Scientist: The target is a DUF5615 domain-containing protein from the Microgenomates group: MSKKLKFIADESLEYSIVLWLRKLNYDVIAIAEDFPSLEDERVLEKATQETRIIITNDKDFGDLIFLKQLPHKGVVLLRFRTEVVKTKIKFLKSFLKNYSNKIINKFTVIDESKIRIRKSEDS

The starting minibinder is: SMENMSIKELKELRAALQRRARELKALLAGDPDNKEWRSQFTEVGIQLIYAIDAIEEKEAAAQ

Co-folded model of the target and the binder:
Amino acid sequence: MSKKLKFIADESLEYSIVLWLRKLNYDVIAIAEDFPSLEDERVLEKATQETRIIITNDKDFGDLIFLKQLPHKGVVLLRFRTEVVKTKIKFLKSFLKNYSNKIINKFTVIDESKIRIRKSEDS
Amino acid sequence: SMENMSIKELKELRAALQRRARELKALLAGDPDNKEWRSQFTEVGIQLIYAIDAIEEKEAAAQ
């Protein structure tokens, strides 16, 4: 598992997931901590400038990627049906172990059944 | 559920989603700040990701 990935967590992501990622030695900026209420387009700009993968529960980043086709360094969209954070972490642990080197510059969708990784322009 | 669909059915779904995406993009050209249509466009994009992934899986399994 690569420990060199950098993340930016938007305000939709549960804070305990941010803490869990940091416990695994990932460099994570949490928008809720440092830049509260920052608009999604500005979050994307910051992530791109700092070479950070966005991790989010908010599908509205898809608007920026699919409709506006803005550049990004990777987006991980969580679409879990469960609200149970420990269950989300279980899936995220397996995901990072197996796919962390494949998500740079990609739009990735994760739910309880599957991990789907796509180039933005192919969607 | 896409897991139960044939490759032919999945390709038909992909085509329908592509048509809907074009339709929504045209609607947004006339009303760019329509939040409902932007949300639907994003959801169609996500569903296209699902369909393309399912097609690739079934085509790989048929090899």

Colleague: Every structure and binding effect here is computed, not measured.

Scientist: Binder D53, E56 and E57 form salt bridges with the target's K114, R116 and R118 patch. Tell me whether D53->N, E56->Q and E57->L leave binding better or worse than at the start.

Colleague: Worse, by prediction, with no reliable pose. Removing all three acids probably costs attraction to that basic patch.

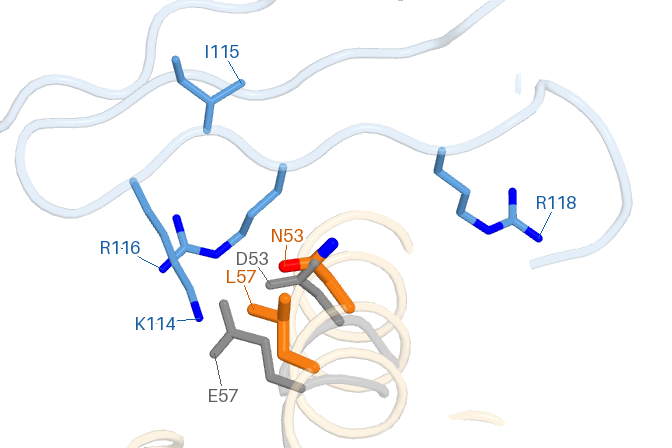
D53->N and E57->L near target K114, R116 and R118, with old side chains gray, new ones orange and target residues blue. The close-ups each come from a single predicted structure, whose polar contacts are dashed; a bond that most other predictions lack is treated as absent in the text.

Scientist: Binder S39 hydrogen-bonds to target K59, F41 contacts F66 and L67, T42 meets K59, G62 and D63, and E56 pairs with R118. Does a design with S39->R, F41->Y, T42->V and E56->Q bind more tightly?

Colleague: No; predicted binding is weaker, and the placement uncertain. Arginine may repel target K59, though no mutation is isolated.

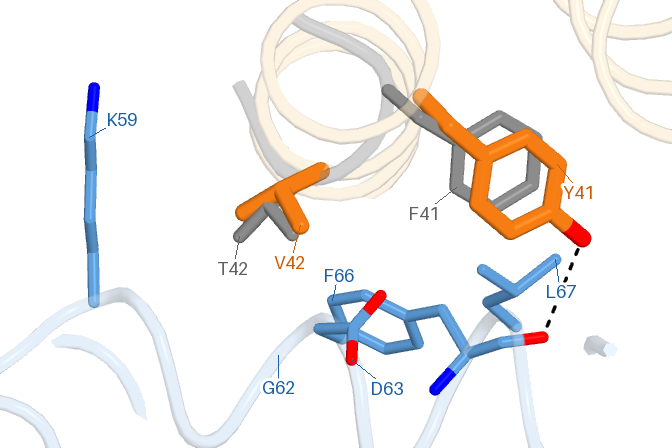
T42->V and F41->Y near target K59, D63, F66 and L67.

Scientist: Binder I52 grazes target R118 and D122. Does I52->S improve recognition?

Colleague: Yes, modelled recognition improves, making this the running best. Serine hydrogen-bonds to target D122, and binder E56 switches from target R118 to K119. A small hydroxyl probably suits these charged surroundings better than a hydrocarbon.

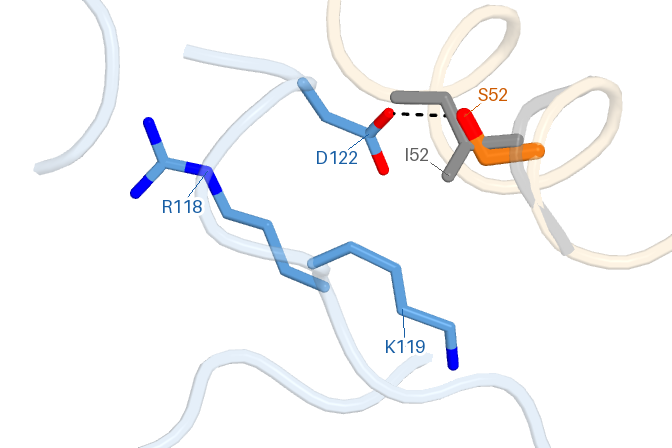
I52->S near target R118, K119 and D122.

Scientist: Binder I46 rests against target L77 and R79, while E56 pairs with K119. Are I46->L and E56->A better or worse than the running best?

Colleague: Far worse, computationally, with no dependable pose. Losing the salt bridge may matter, but the two effects can't be separated.

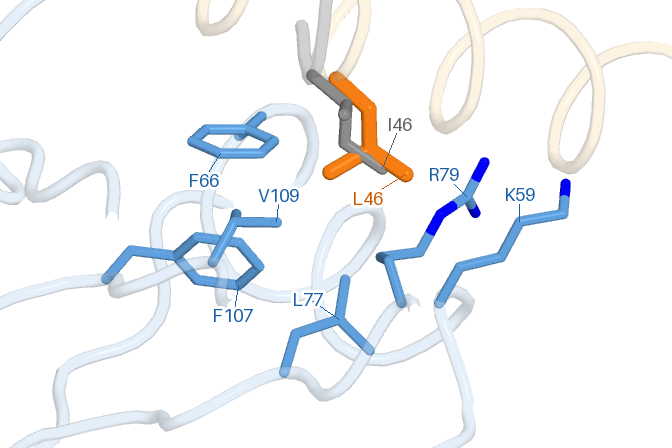
I46->L near target F66, L77 and R79.

Scientist: Binder Q18 has no steady partner, and F41 touches target F66 and L67. Do Q18->K and F41->Y tighten binding?

Colleague: Yes, predicted binding is tighter, and both carry forward. Tyrosine keeps the same partners and lysine just brushes target E121, so the contacts explain little.

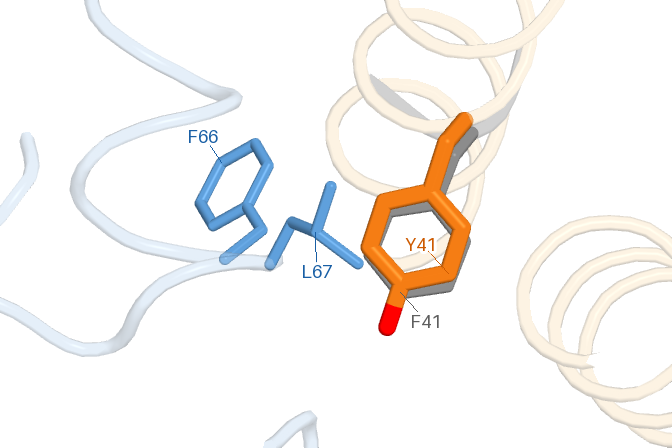
F41->Y beside target F66 and L67.

Scientist: Binder I49 nestles among target F66, F107, R116 and R118. Does I49->F improve recognition?

Colleague: No, modelled recognition worsens sharply. The ring trades target F66 for V109, and binder S39 and T42 lose backbone-mediated hydrogen bonds. Its bulk may displace the helix.

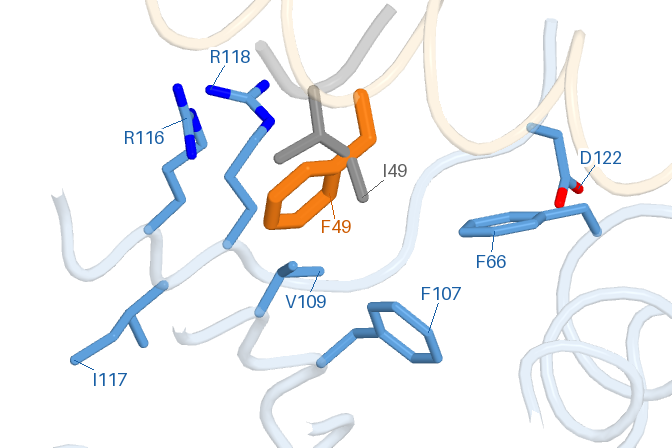
I49->F among target F66, F107, V109, R116 and R118.

Scientist: Binder R22 lacks a steady partner, T42 touches target K59, G62 and F66 and hydrogen-bonds to D63's backbone, L48 grazes D122, and E56 pairs with K119. Do R22->A, T42->V, L48->I and E56->D leave binding better or worse?

Colleague: Better, by prediction, and all are kept. Binder V42 packs against those same partners without the hydrogen bond, I48 settles onto target D122, and D56 retains K119. Binder K18 also gains a hydrogen bond to target E121's backbone. Snugger packing may contribute, though no single mutation can be credited.

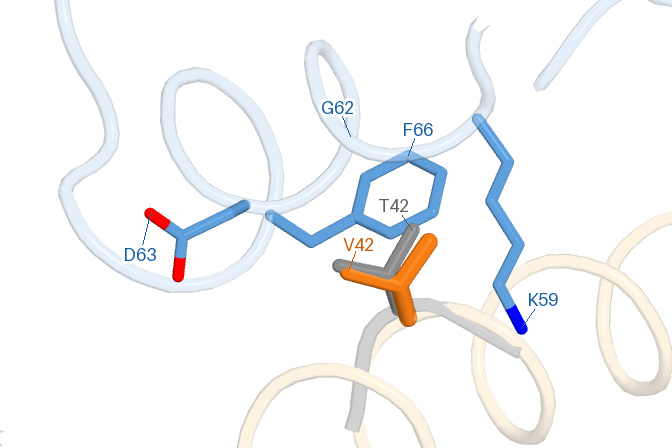
T42->V near target K59, G62, D63 and F66.

Scientist: Binder I49 still contacts target F66, F107, R116 and R118. Does I49->F tighten binding in this new background?

Colleague: No; computed binding is weaker. The ring adds target V109, but binder K18, L28 and Y41 lose target E121, L67 and F66, respectively. Extra bulk here apparently loosens contacts elsewhere.

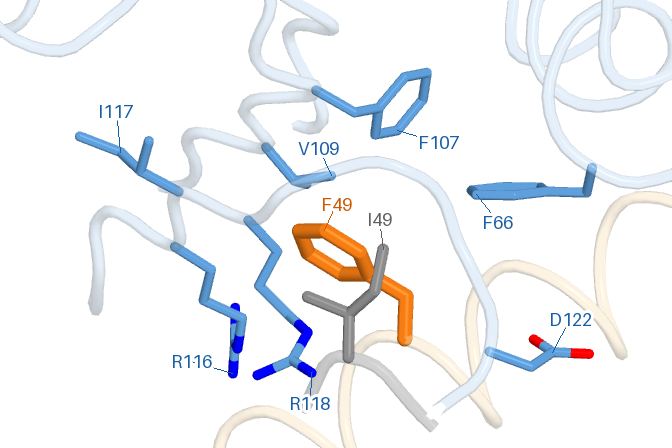
I49->F near target F66, F107, V109 and R118.

Scientist: Binder K18 bonds to target E121's backbone, K25 grazes L67, E43 pairs with K59 and R79, and I46 touches F66 and R79. Do K18->L, K25->I, E43->D and I46->M improve recognition?

Colleague: No, predicted recognition is far worse, without a trustworthy pose. Leucine's side chain cannot hydrogen-bond, and aspartate may be too short for both salt bridges.

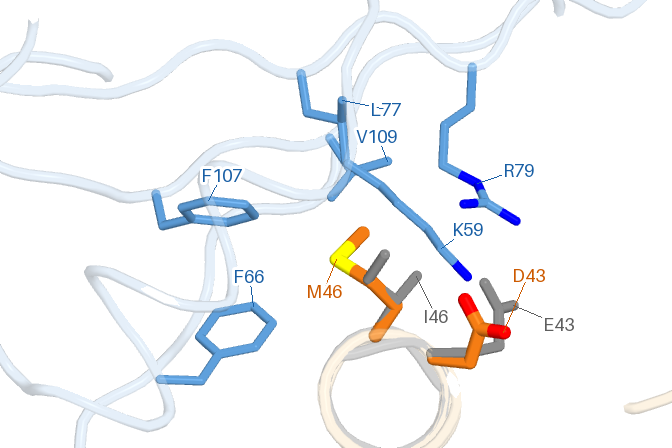
I46->M and E43->D, overlaid on the earlier pose, near target K59, F66 and R79.

Scientist: Binder K18 has that bond to target E121, and E57 pairs with K114. Tell me whether K18->R and E57->S leave binding better or worse.

Colleague: Neither; predicted binding looks about equal, so the running best stays. Arginine forms a salt bridge with target D122 and serine hydrogen-bonds to K114, perhaps an even trade.

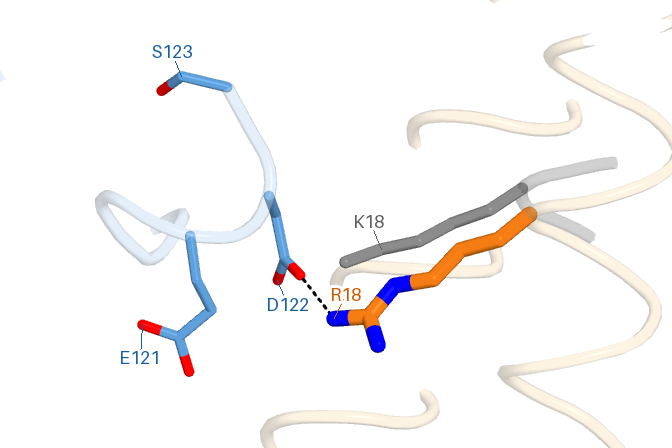
K18->R near target E121, D122 and S123.

Scientist: Binder K18 holds target E121, L28 touches L67, Y41 meets F66 and L67, and Y50 lies against V109 and R116. Does a design with K18->T, L28->V, Y41->W and Y50->H bind more tightly?

Colleague: No; expected binding is much weaker, and the pose unresolved. Resizing several packing residues together may spoil the fit.

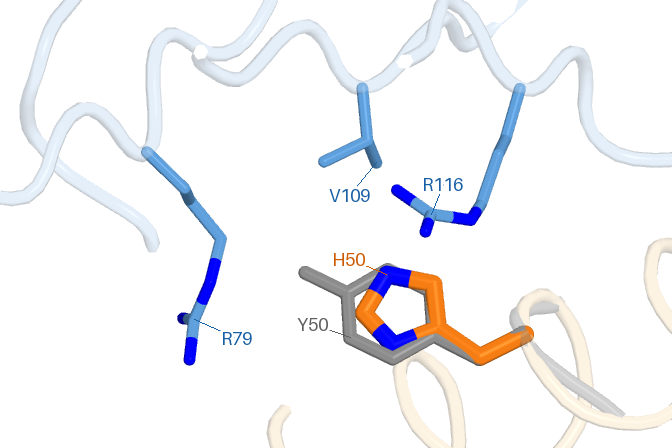
Y50->H, overlaid on the earlier pose, near target R79, V109 and R116.

Scientist: Binder L28 touches target L67, I46 meets F66 and R79, and D53 forms salt bridges with K114 and R116. Do L28->I, I46->L and D53->T improve recognition?

Colleague: Yes, modelled recognition improves, and this becomes the running best. Binder I28 keeps target L67, L46 adds L77, and T53 leans on R116 without the salt bridges. Leucine may fill the hydrophobic patch better, though its effect isn't isolated.

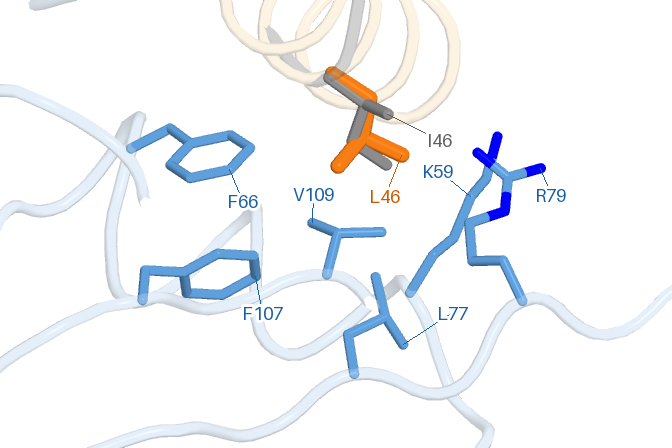
I46->L among target F66, L77, R79 and F107.

Scientist: Binder V42 contacts target K59, G62, D63 and F66. E43 pairs with target K59 and R79, D56 with K119, and E57 with K114. Do V42->G, E43->I, D56->E and E57->S leave binding better or worse?

Colleague: Far worse, by prediction, with no settled pose. Stripping away valine's packing and two acids is a plausible cause.

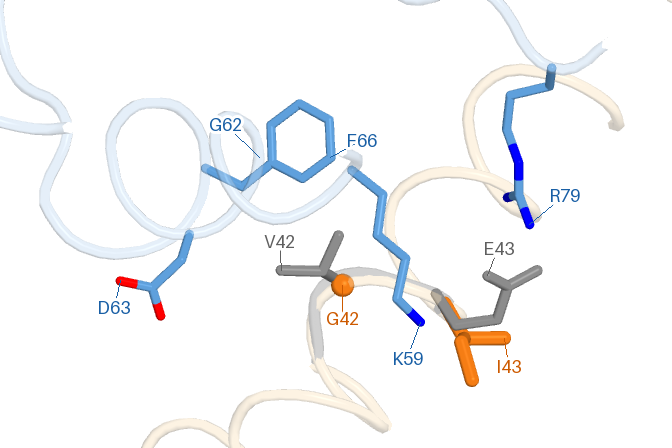
V42->G and E43->I, overlaid on the earlier pose, near target K59, F66 and R79.

Scientist: Binder E43 bridges target K59 and R79, G45 skims F66, and I48 touches D122. Do E43->K, G45->L and I48->V tighten binding?

Colleague: No; computed binding is much weaker. Binder K43 touches target K59 with both bridges gone, L45 meets G62 and F66, and V48 only grazes S123. Charge repulsion and crowding probably outweigh the added packing.

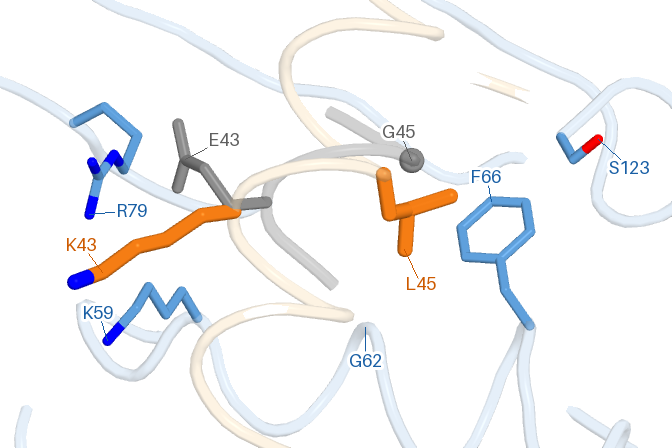
G45->L and E43->K near target K59, G62, F66 and R79.

Scientist: Binder S39 hydrogen-bonds to target K59, V42 sits against K59, G62, D63 and F66, and G45 skims F66. Do S39->G, V42->K and G45->F improve recognition?

Colleague: No, predicted recognition falls steeply, leaving the placement uncertain. Two large side chains may not fit so close to the target helix.

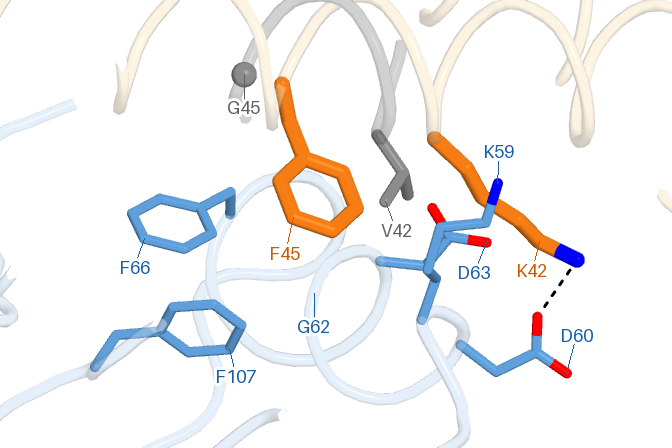
V42->K and G45->F near target K59, G62, D63 and F66.

Scientist: Binder G45 lightly meets target F66, and T53 leans on R116. Are G45->K and T53->D better or worse than the running best?

Colleague: Worse, in the model. Aspartate regains its bridge to target K114 and lysine rests on F66, but binder V42 loses target F66 and I48 loses D122. The lysine may wedge the surfaces apart.

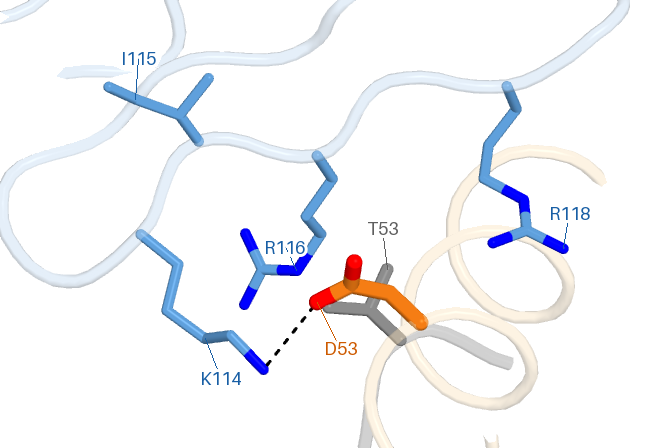
T53->D near target K114, R116 and R118.

Scientist: Binder K18 bonds to target E121, Y41 touches F66 and L67, and I49 meets F66, R116 and R118. Do K18->A, Y41->F and I49->L tighten binding?

Colleague: No; predicted binding is far weaker. Alanine has no steady partner, phenylalanine keeps both, and leucine swaps target F66 for V109. Binder I48 and S52 also lose target D122, suggesting a shifted helix.

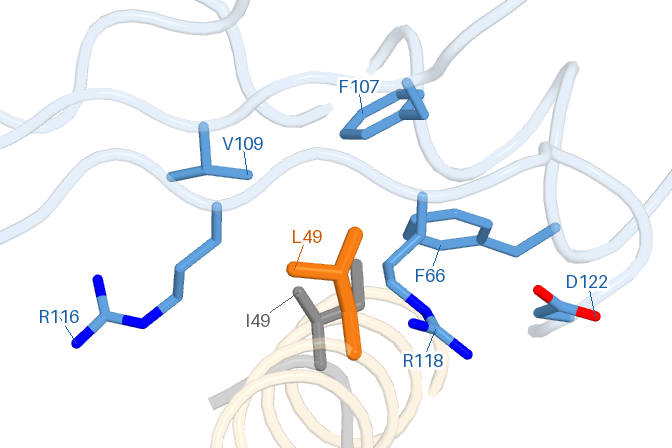
I49->L near target F66, V109, R116 and R118.

Scientist: Binder I49 contacts target F66, R116 and R118, while Y50 touches V109 and R116 and hydrogen-bonds to R79. Do I49->F and Y50->D improve recognition?

Colleague: No, modelled recognition worsens greatly, with no reliable pose. Phenylalanine already fares poorly alone, and losing tyrosine's ring probably compounds that.

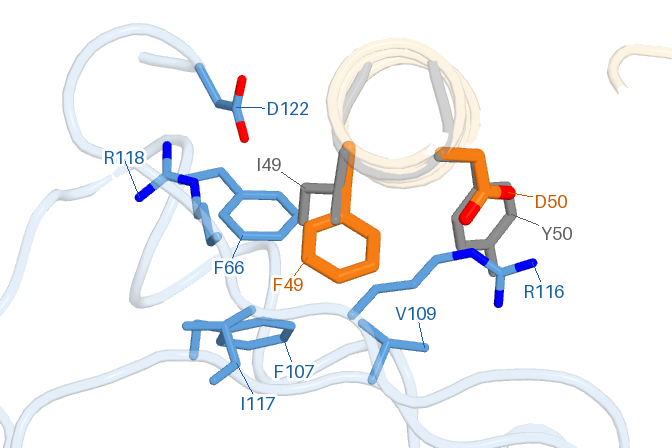
I49->F and Y50->D near target F66, V109 and R116.

Scientist: Binder Y41 lies against target F66 and L67, and L46 against F66, L77 and R79. Do Y41->M and L46->I leave binding better or worse?

Colleague: Far worse, by prediction. Methionine keeps only target L67, and isoleucine only R79. Binder V42 also loses target F66, so uncovering that ring is a likely cause.

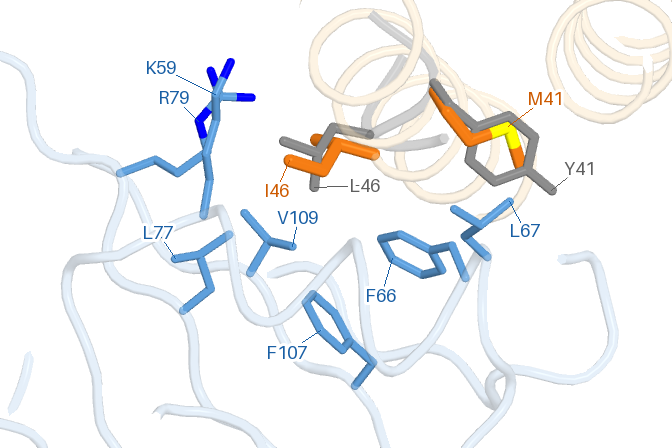
L46->I and Y41->M near target F66, L67, L77 and R79.

Scientist: Which design is best overall?

Colleague: The one carrying Q18->K, R22->A, L28->I, F41->Y, T42->V, I46->L, L48->I, I52->S, D53->T and E56->D. It has a confidently modelled interface and is predicted to bind far better than the start: SMENMSIKELKELRAALKRRAAELKALIAGDPDNKEWRSQYVEVGLQIIYASTAIDEKEAAAQ

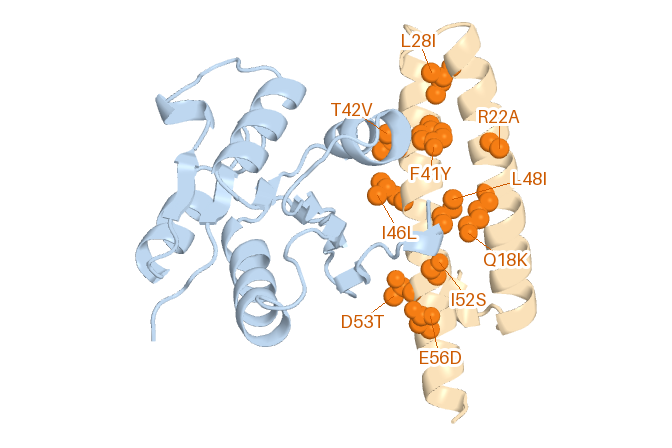
The final complex, with the target pale blue, the binder pale orange and side chains that differ from the start as orange spheres.

Scientist: What does this target want from a binder?

Colleague: The predictions favor a helix fitted closely around target F66, L67 and L77. On the binder, that means tyrosine at 41, compact valine at 42, leucine at 46 and isoleucine at 49, with Y50 against target V109 and R116.

Around that core, they favor binder acids at 43, facing target K59 and R79, and at 56, facing K119. Small, polar S52 suits target D122, and binder K18 reaches target E121's backbone. The acids at binder 53 and 57 each look more negotiable.

They disfavor phenylalanine at binder 49, bulk in place of G45, a positive charge at 43, and removing several acids together. Only the serine at 52 and the phenylalanine at 49 appear as lone mutations, so the other preferences are inferred from combinations.